# Swapping side chains on a nanobody against a stress-response A/B barrel protein

The target is a stress-response A/B barrel domain-containing protein from the fungus Kwoniella. Its site combines a helical stretch rich in acidic residues, a neighbouring loop and a largely nonpolar patch of strands.

Target sequence: MVVYHIVAFKTKSAAGLEPLRQGFLALPEKCLHPKTGKPYITIARGGKQISSEGKDRGMQVCFVMEFENEDDLAYYIDEDPVHEKFKKQAGGEWDVLDVVAMDFNQGVY

Starting nanobody: EVQLVESGGGLVQAGGSLRLSCAASGFKFRISVMGWYRQAPGKQRVVVASIGVVGNTKYSNSVKGRFTISRDNAKNTVYLQMNSLKPEDTAVYYCAKITSRWKFPGFETKIYWGQGTQVTVSS

The two are predicted to dock like this:
Amino acid sequence: MVVYHIVAFKTKSAAGLEPLRQGFLALPEKCLHPKTGKPYITIARGGKQISSEGKDRGMQVCFVMEFENEDDLAYYIDEDPVHEKFKKQAGGEWDVLDVVAMDFNQGVY
Amino acid sequence: EVQLVESGGGLVQAGGSLRLSCAASGFKFRISVMGWYRQAPGKQRVVVASIGVVGNTKYSNSVKGRFTISRDNAKNTVYLQMNSLKPEDTAVYYCAKITSRWKFPGFETKIYWGQGTQVTVSS
């Protein structure tokens, strides 16, 4: 069952946003499945936070990823070395201060 | 809550074999990274082997070729088959659930531990 992975970031300054965006959107081509050696993130999209409702909690950019199944998402989250490097860069070089992450299957409540 | 219960430890002569089991509950076992760690007297707890969501395994150099980690998702159980045991394998062996999560300015590895099972290899 397809899994949607929603993530929003807050950085200390605007200087961190561009490398964060580039790094995140590069993950679909760089992250390779350990069994097949091929990309396994099927979609990645994102944009600047533009809601006027006052409920963004300071998040500045939001991304959506898709995975074919929960197993691929779990590998991405816990094991993928490319994703691990991205997380270190986000917190270190790019001054990410906070993350909101949510995972769901379409229509499952 | 995460519960991990190890079994199968004991005393064995060098060259012998043991099979450790870890019964897991309180979390989605199938999508969890599981592992075995060990702690020898006076030493730090160190990784022995891990098994990922899709069955991908990793081993420390000291146990490659001798130990095999496996999992049974239907039984929520992870195993460690230990062959060609040596006195230096003597340790308390811990089942582990290994989780990566954000902790700014980066991420952390959170490990949930079982209570451990003693393995003693006599020469």

All structures and binding effects here are computed estimates that await experimental confirmation. Numbering runs sequentially along each chain, without an antibody scheme. Each design makes one swap in the binder and is compared with the running best, initially the starting nanobody.

## Design 1: F104→G

Set against the target, F104→G shows a large predicted loss in affinity. In CDR3, F104 lies against target V96, L97, D98 and V99, while the glycine variant cannot be placed reliably. Removing the ring probably leaves this mostly nonpolar patch uncovered.

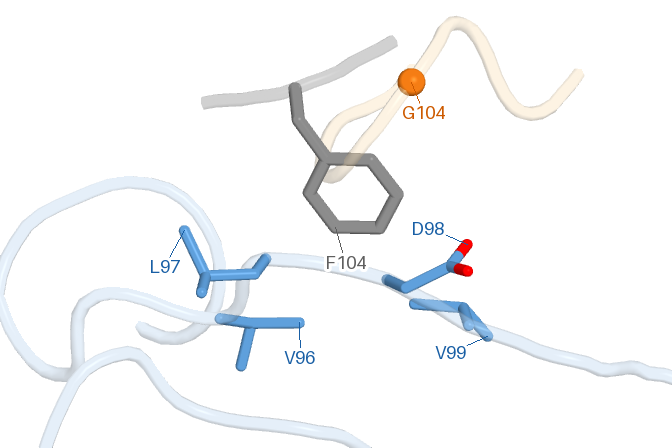
F104→G beside target V96, L97, D98 and V99, with the old side chain gray, the new residue orange and target residues blue. Dashes in these pictures mark polar contacts in a single prediction; some don't hold up in repeat predictions, and the text doesn't count them.

## Design 2: N56→H

Under N56→H, interaction with the target is predicted to be disfavoured. N56, in CDR2, hydrogen-bonds to target E79. The variant's binding geometry is uncertain, but a histidine ring may be unable to put a donor where the amide does.

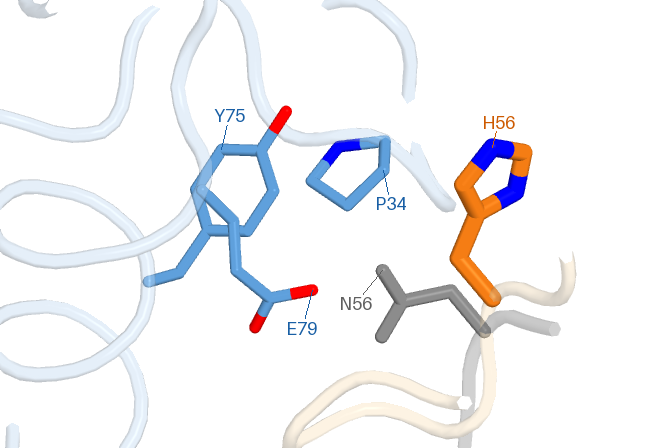
N56→H with target P34, Y75 and E79.

## Design 3: S100→I

In a word, the prediction for S100→I is worse. S100, in CDR3, rests on target D78, makes a backbone hydrogen bond to it and also hydrogen-bonds to target K87. Isoleucine yields no dependable complex, plausibly because it trades the hydroxyl for nonpolar bulk between charged residues.

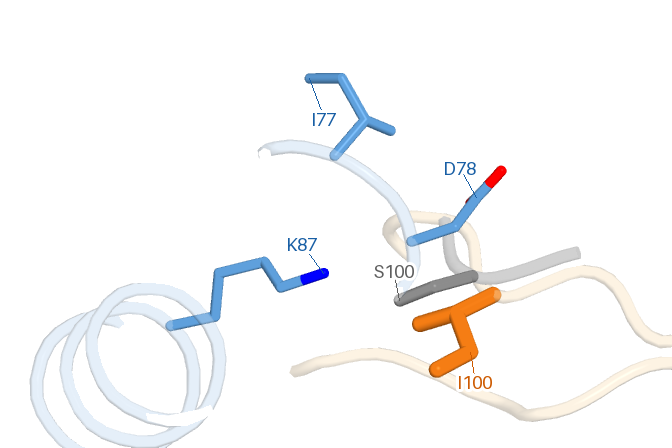
S100→I with target I77, D78 and K87.

## Design 4: W102→Y

If the binder undergoes W102→Y, its complex is expected to form far less readily. In CDR3, W102 sits among target F9, K87, A90 and V99, where helix meets strands. The variant has no clear placement, and tyrosine may be too small to span that space.

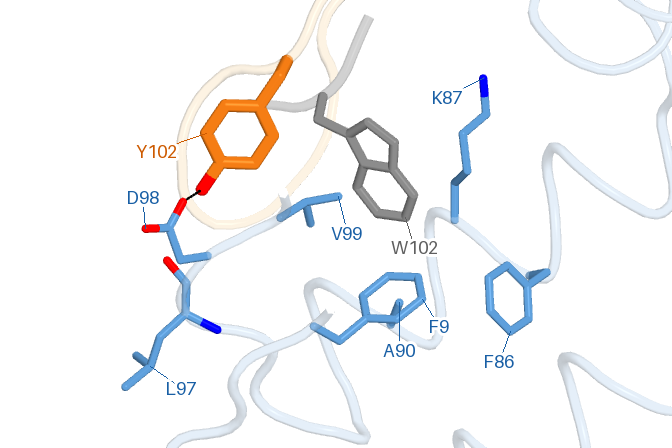
W102→Y among target F9, F86, K87, A90 and V99.

## Design 5: V53→L

Bearing V53→L, the binder is predicted to bind less strongly. V53, in CDR2, fits against target D71 and A74 and makes a backbone hydrogen bond to target E79. Leucine's contacts are unresolved, but its extra length could push that backbone away.

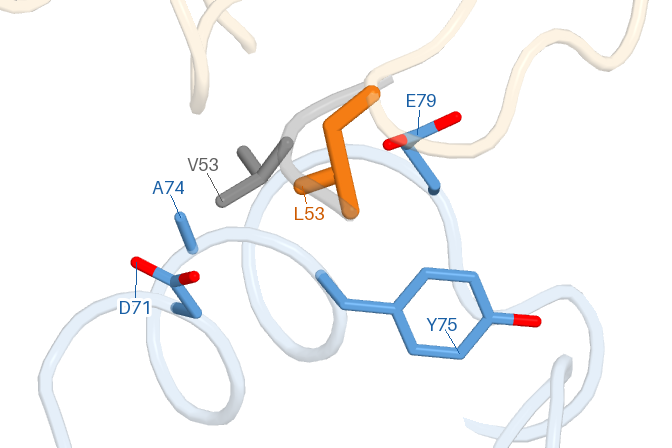
V53→L with target D71, A74, Y75 and E79.

## Design 6: I31→R

Modelling suggests that the binder loses affinity upon I31→R. I31, in CDR1, leans on target E70, and the variant finds no convincing fit. Arginine might seem suited to an acidic neighbour, but binder K28 and R30 already form salt bridges with E70, so another positive charge may only crowd them.

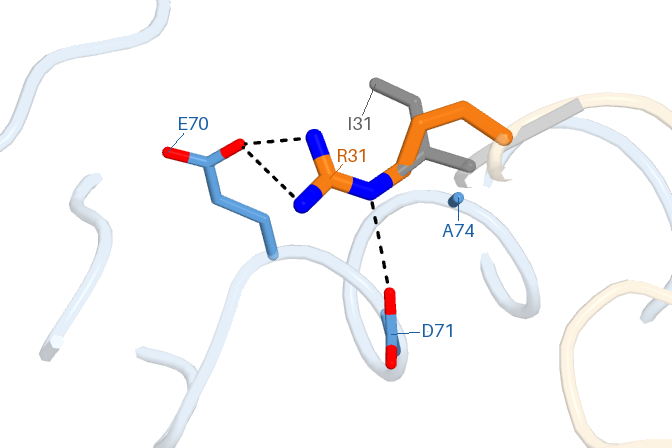
I31→R with target E70, D71 and A74.

## Design 7: G52→N

Variant G52→N shows a steep drop in computed affinity. G52, in CDR2, only grazes target E79, and no reliable complex emerges with asparagine. So faint a contact does not explain the drop; the loop may need glycine's small size or backbone freedom.

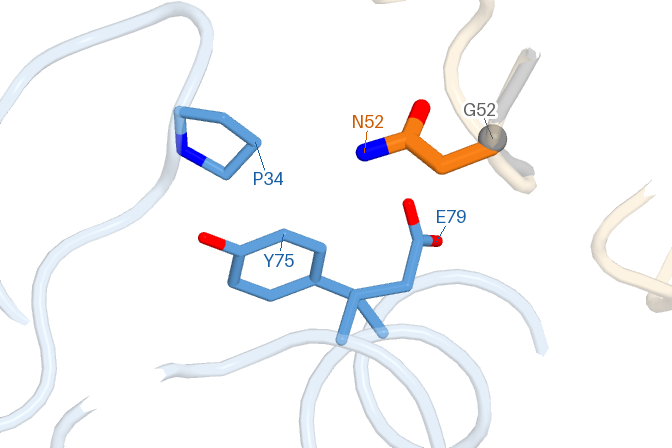
G52→N, with the variant laid onto the earlier design's pose, near target P34, Y75 and E79.

## Design 8: W102→M

Under W102→M, the modelled interaction is strongly disfavoured. No well-defined arrangement replaces tryptophan's contacts with target F9, K87, A90 and V99. Taken with the tyrosine result, this suggests that being nonpolar or aromatic is not enough and that the broad indole shape matters.

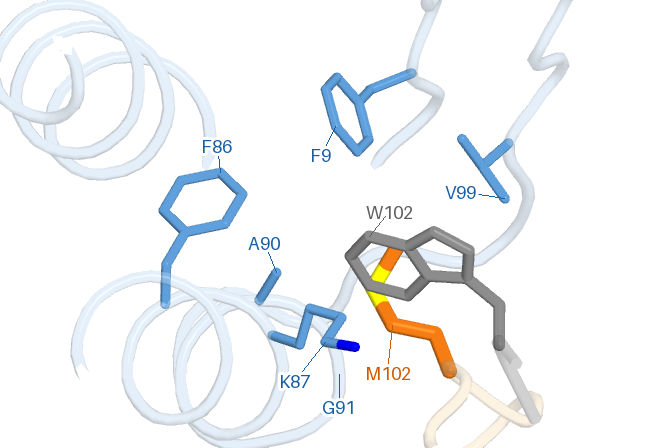
W102→M among target F9, F86, K87, A90, G91 and V99.

## Design 9: G55→E

Summed up in a word, G55→E is predicted to be neutral. G55, in CDR2, brushes target K35, and glutamate makes no lasting contact despite the opposite charge nearby. It probably faces solvent. The swap is not kept.

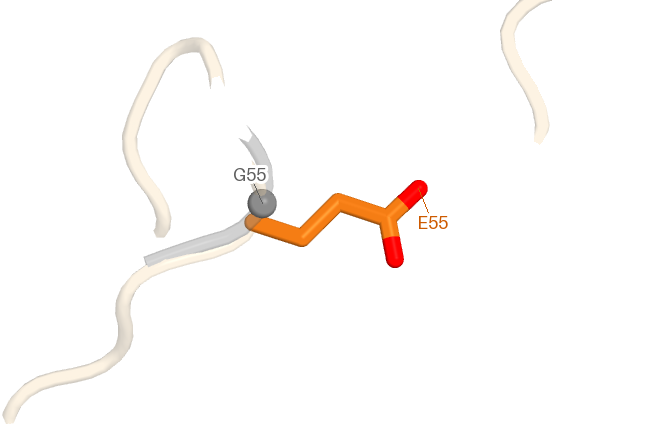
G55→E, with no target residue close enough to draw.

## Design 10: V54→S

With V54→S, the complex is expected to form less readily. V54, in CDR2, nestles against target loop residues H33 and K35. The serine variant's position is uncertain, and its smaller, polar side chain likely offers that loop too little surface.

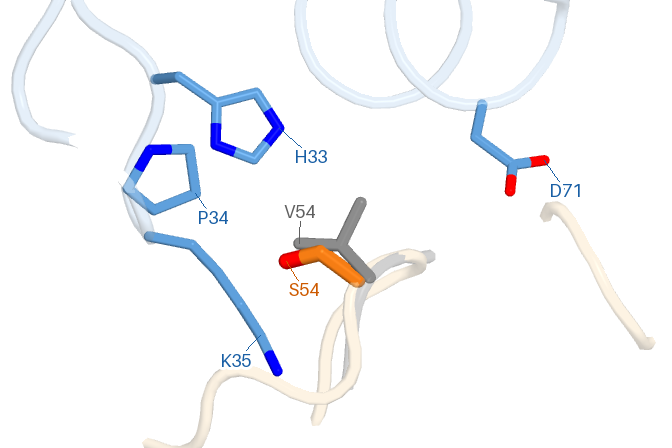
V54→S with target H33, P34, K35 and D71.

## Design 11: V53→Y

Carrying V53→Y, the binder is predicted to bind much less strongly. Valine's fit beside target D71, A74 and E79 gives way to a poorly defined complex. Leucine hurts and the larger tyrosine hurts more, which suggests limited room against the helix.

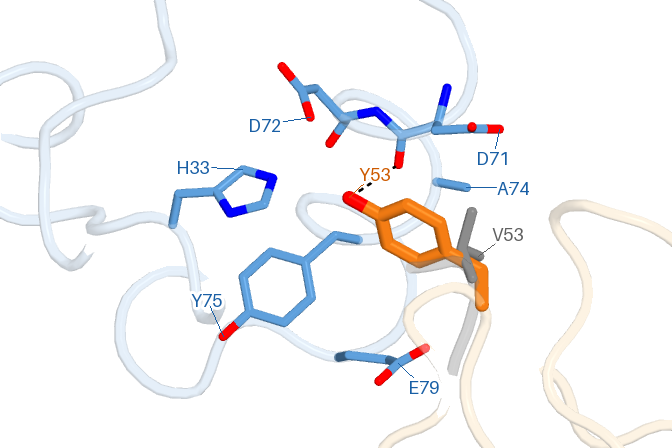
V53→Y with target H33, D71, D72, A74, Y75 and E79.

## Design 12: T99→I

Modelling suggests that the binder gains affinity upon T99→I. At this CDR3 position, threonine and isoleucine both only skim target D78, so the contacts do not explain the gain. Isoleucine keeps the branched shape and might support the loop from within. This design becomes the running best, and I99 is carried forward.

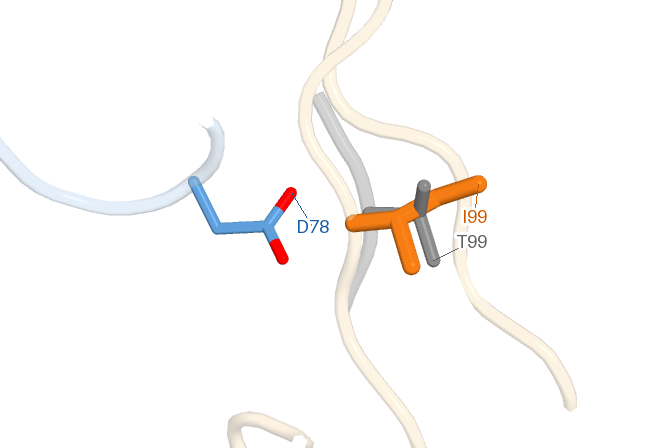
T99→I beside target D78.

## Design 13: S100→W

Set against the target, S100→W shows a predicted loss in affinity. Tryptophan keeps the backbone hydrogen bond to target D78 and lies against D78, E79 and E84, while binder V54 picks up target P34. However, the hydrogen bond to target K87 disappears. As with isoleucine, added bulk seems a poor trade for serine's hydroxyl on this charged surface.

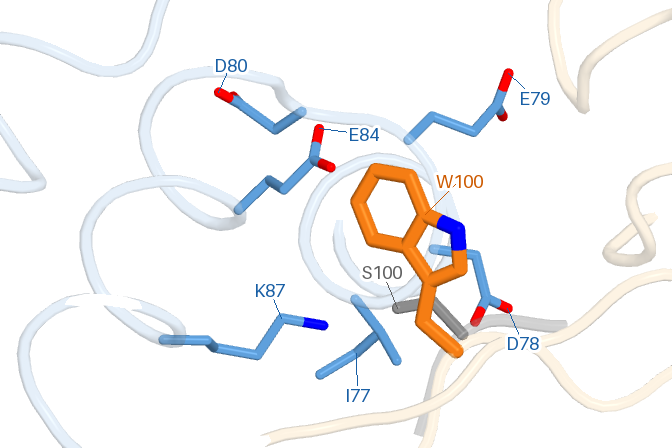
S100→W with target I77, D78, E79, D80, E84 and K87.

## Design 14: G52→N

Under G52→N, now combined with I99, the predicted interaction is again strongly disfavoured. Glycine's light touch on target E79 is once more replaced by an uncertain complex. The repeat supports the idea that this spot cannot accommodate asparagine.

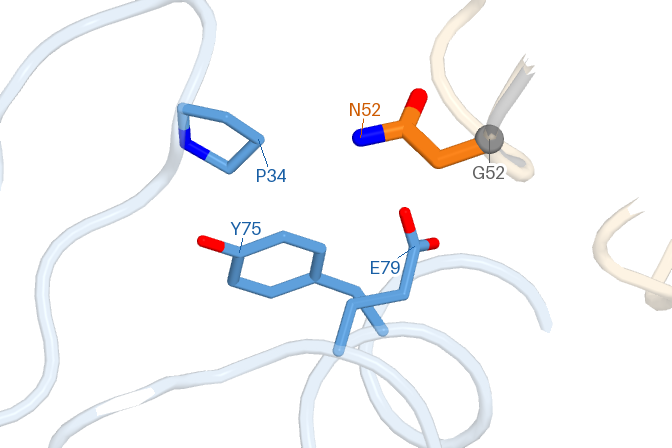
G52→N, with the variant overlaid on the earlier design's pose, beside target P34, Y75 and E79.

## Design 15: P105→S

In brief, the prediction for P105→S is far worse. P105, in CDR3, scarcely reaches target G91 and G92, and the variant cannot be positioned with confidence. Proline's rigid ring may matter chiefly by shaping the loop that presents binder W102, F104 and F107.

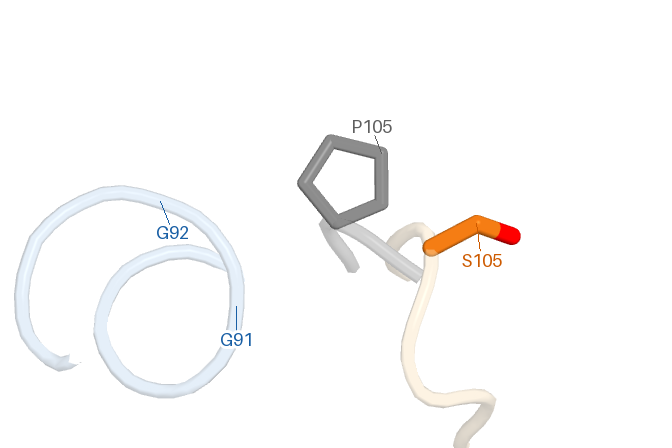
P105→S, with the variant laid onto the earlier design's pose, near target G91 and G92.

## Design 16: V54→Y

If the binder undergoes V54→Y, its complex is expected to form more readily. In the running best, valine contacts target H33 and K35, with a backbone hydrogen bond to K35. Tyrosine gives up that bond but spreads across target H33, P34, K35, D71, D72 and Y75, and it hydrogen-bonds to both the backbone and the side chain of D72.

The ring appears to bridge the target's loop and helix, delivering a hydroxyl where serine would be too short to reach. This design becomes the running best, carrying Y54 and I99.

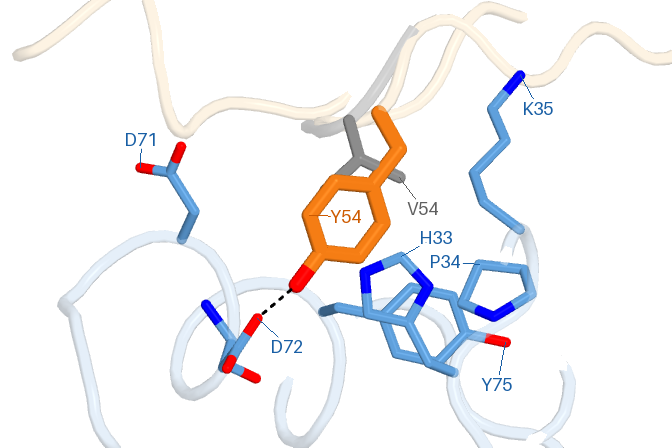
V54→Y with target H33, P34, K35, D71, D72 and Y75.

## Design 17: P105→Q

Bearing P105→Q, the binder is predicted to bind less strongly. Proline now rests on target G91, whereas glutamine holds no steady contact. Binder W102 also loses target F86, and binder F104 loses target V96 and V99. These knock-on losses fit the loop-shaping role inferred from serine, and the swap is dropped.

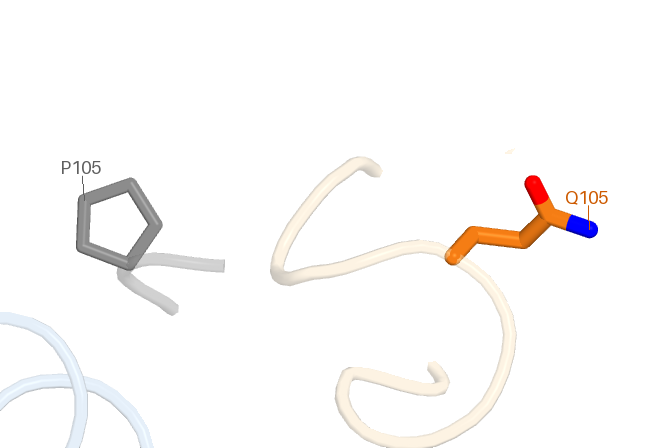
P105→Q, with the old binder laid onto the new pose and no target residue close enough to draw.

## The overall best: T99→I with V54→Y

Design 16 is the overall best. It is predicted to bind far better than the starting nanobody, with moderate confidence in the modelled interface.

Final sequence: EVQLVESGGGLVQAGGSLRLSCAASGFKFRISVMGWYRQAPGKQRVVVASIGVYGNTKYSNSVKGRFTISRDNAKNTVYLQMNSLKPEDTAVYYCAKIISRWKFPGFETKIYWGQGTQVTVSS

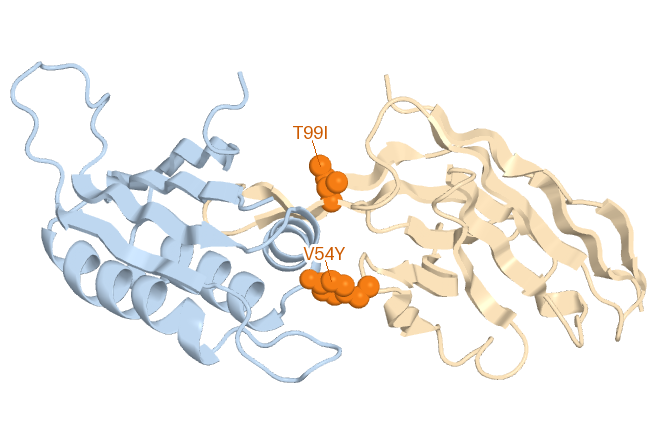
The whole final complex, with the target pale blue, the binder pale orange and the side chains from V54→Y and T99→I as orange spheres.

## What this target wants from a binder

In CDR3, the predictions favour large aromatics: W102 between the target's helix and strands, and F104 over target V96 to V99. Smaller replacements are very costly at both. Binder F107 covers target E84, K87 and K88, though no swap tests it. Around these rings, the predictions favour proline at 105, probably for shape, a small hydrogen-bonding serine at 100, and isoleucine over threonine at 99.

In CDR2, the preferred size depends on position. Position 54 benefits from a tyrosine that reaches target D72, while its neighbours do best as the compact V53 and G52, with the N56 amide bonding to target E79. Position 55 tolerates glutamate without predicted gain. In CDR1, the untested K28 and R30 supply positive charge to the acidic patch at target E70 and D71, and position 31 does better as isoleucine than as arginine.

The predictions argue against adding bulk at binder positions 52, 53 or 100, shrinking 54, 102 or 104, replacing P105, or adding a charge merely because an opposite one lies nearby.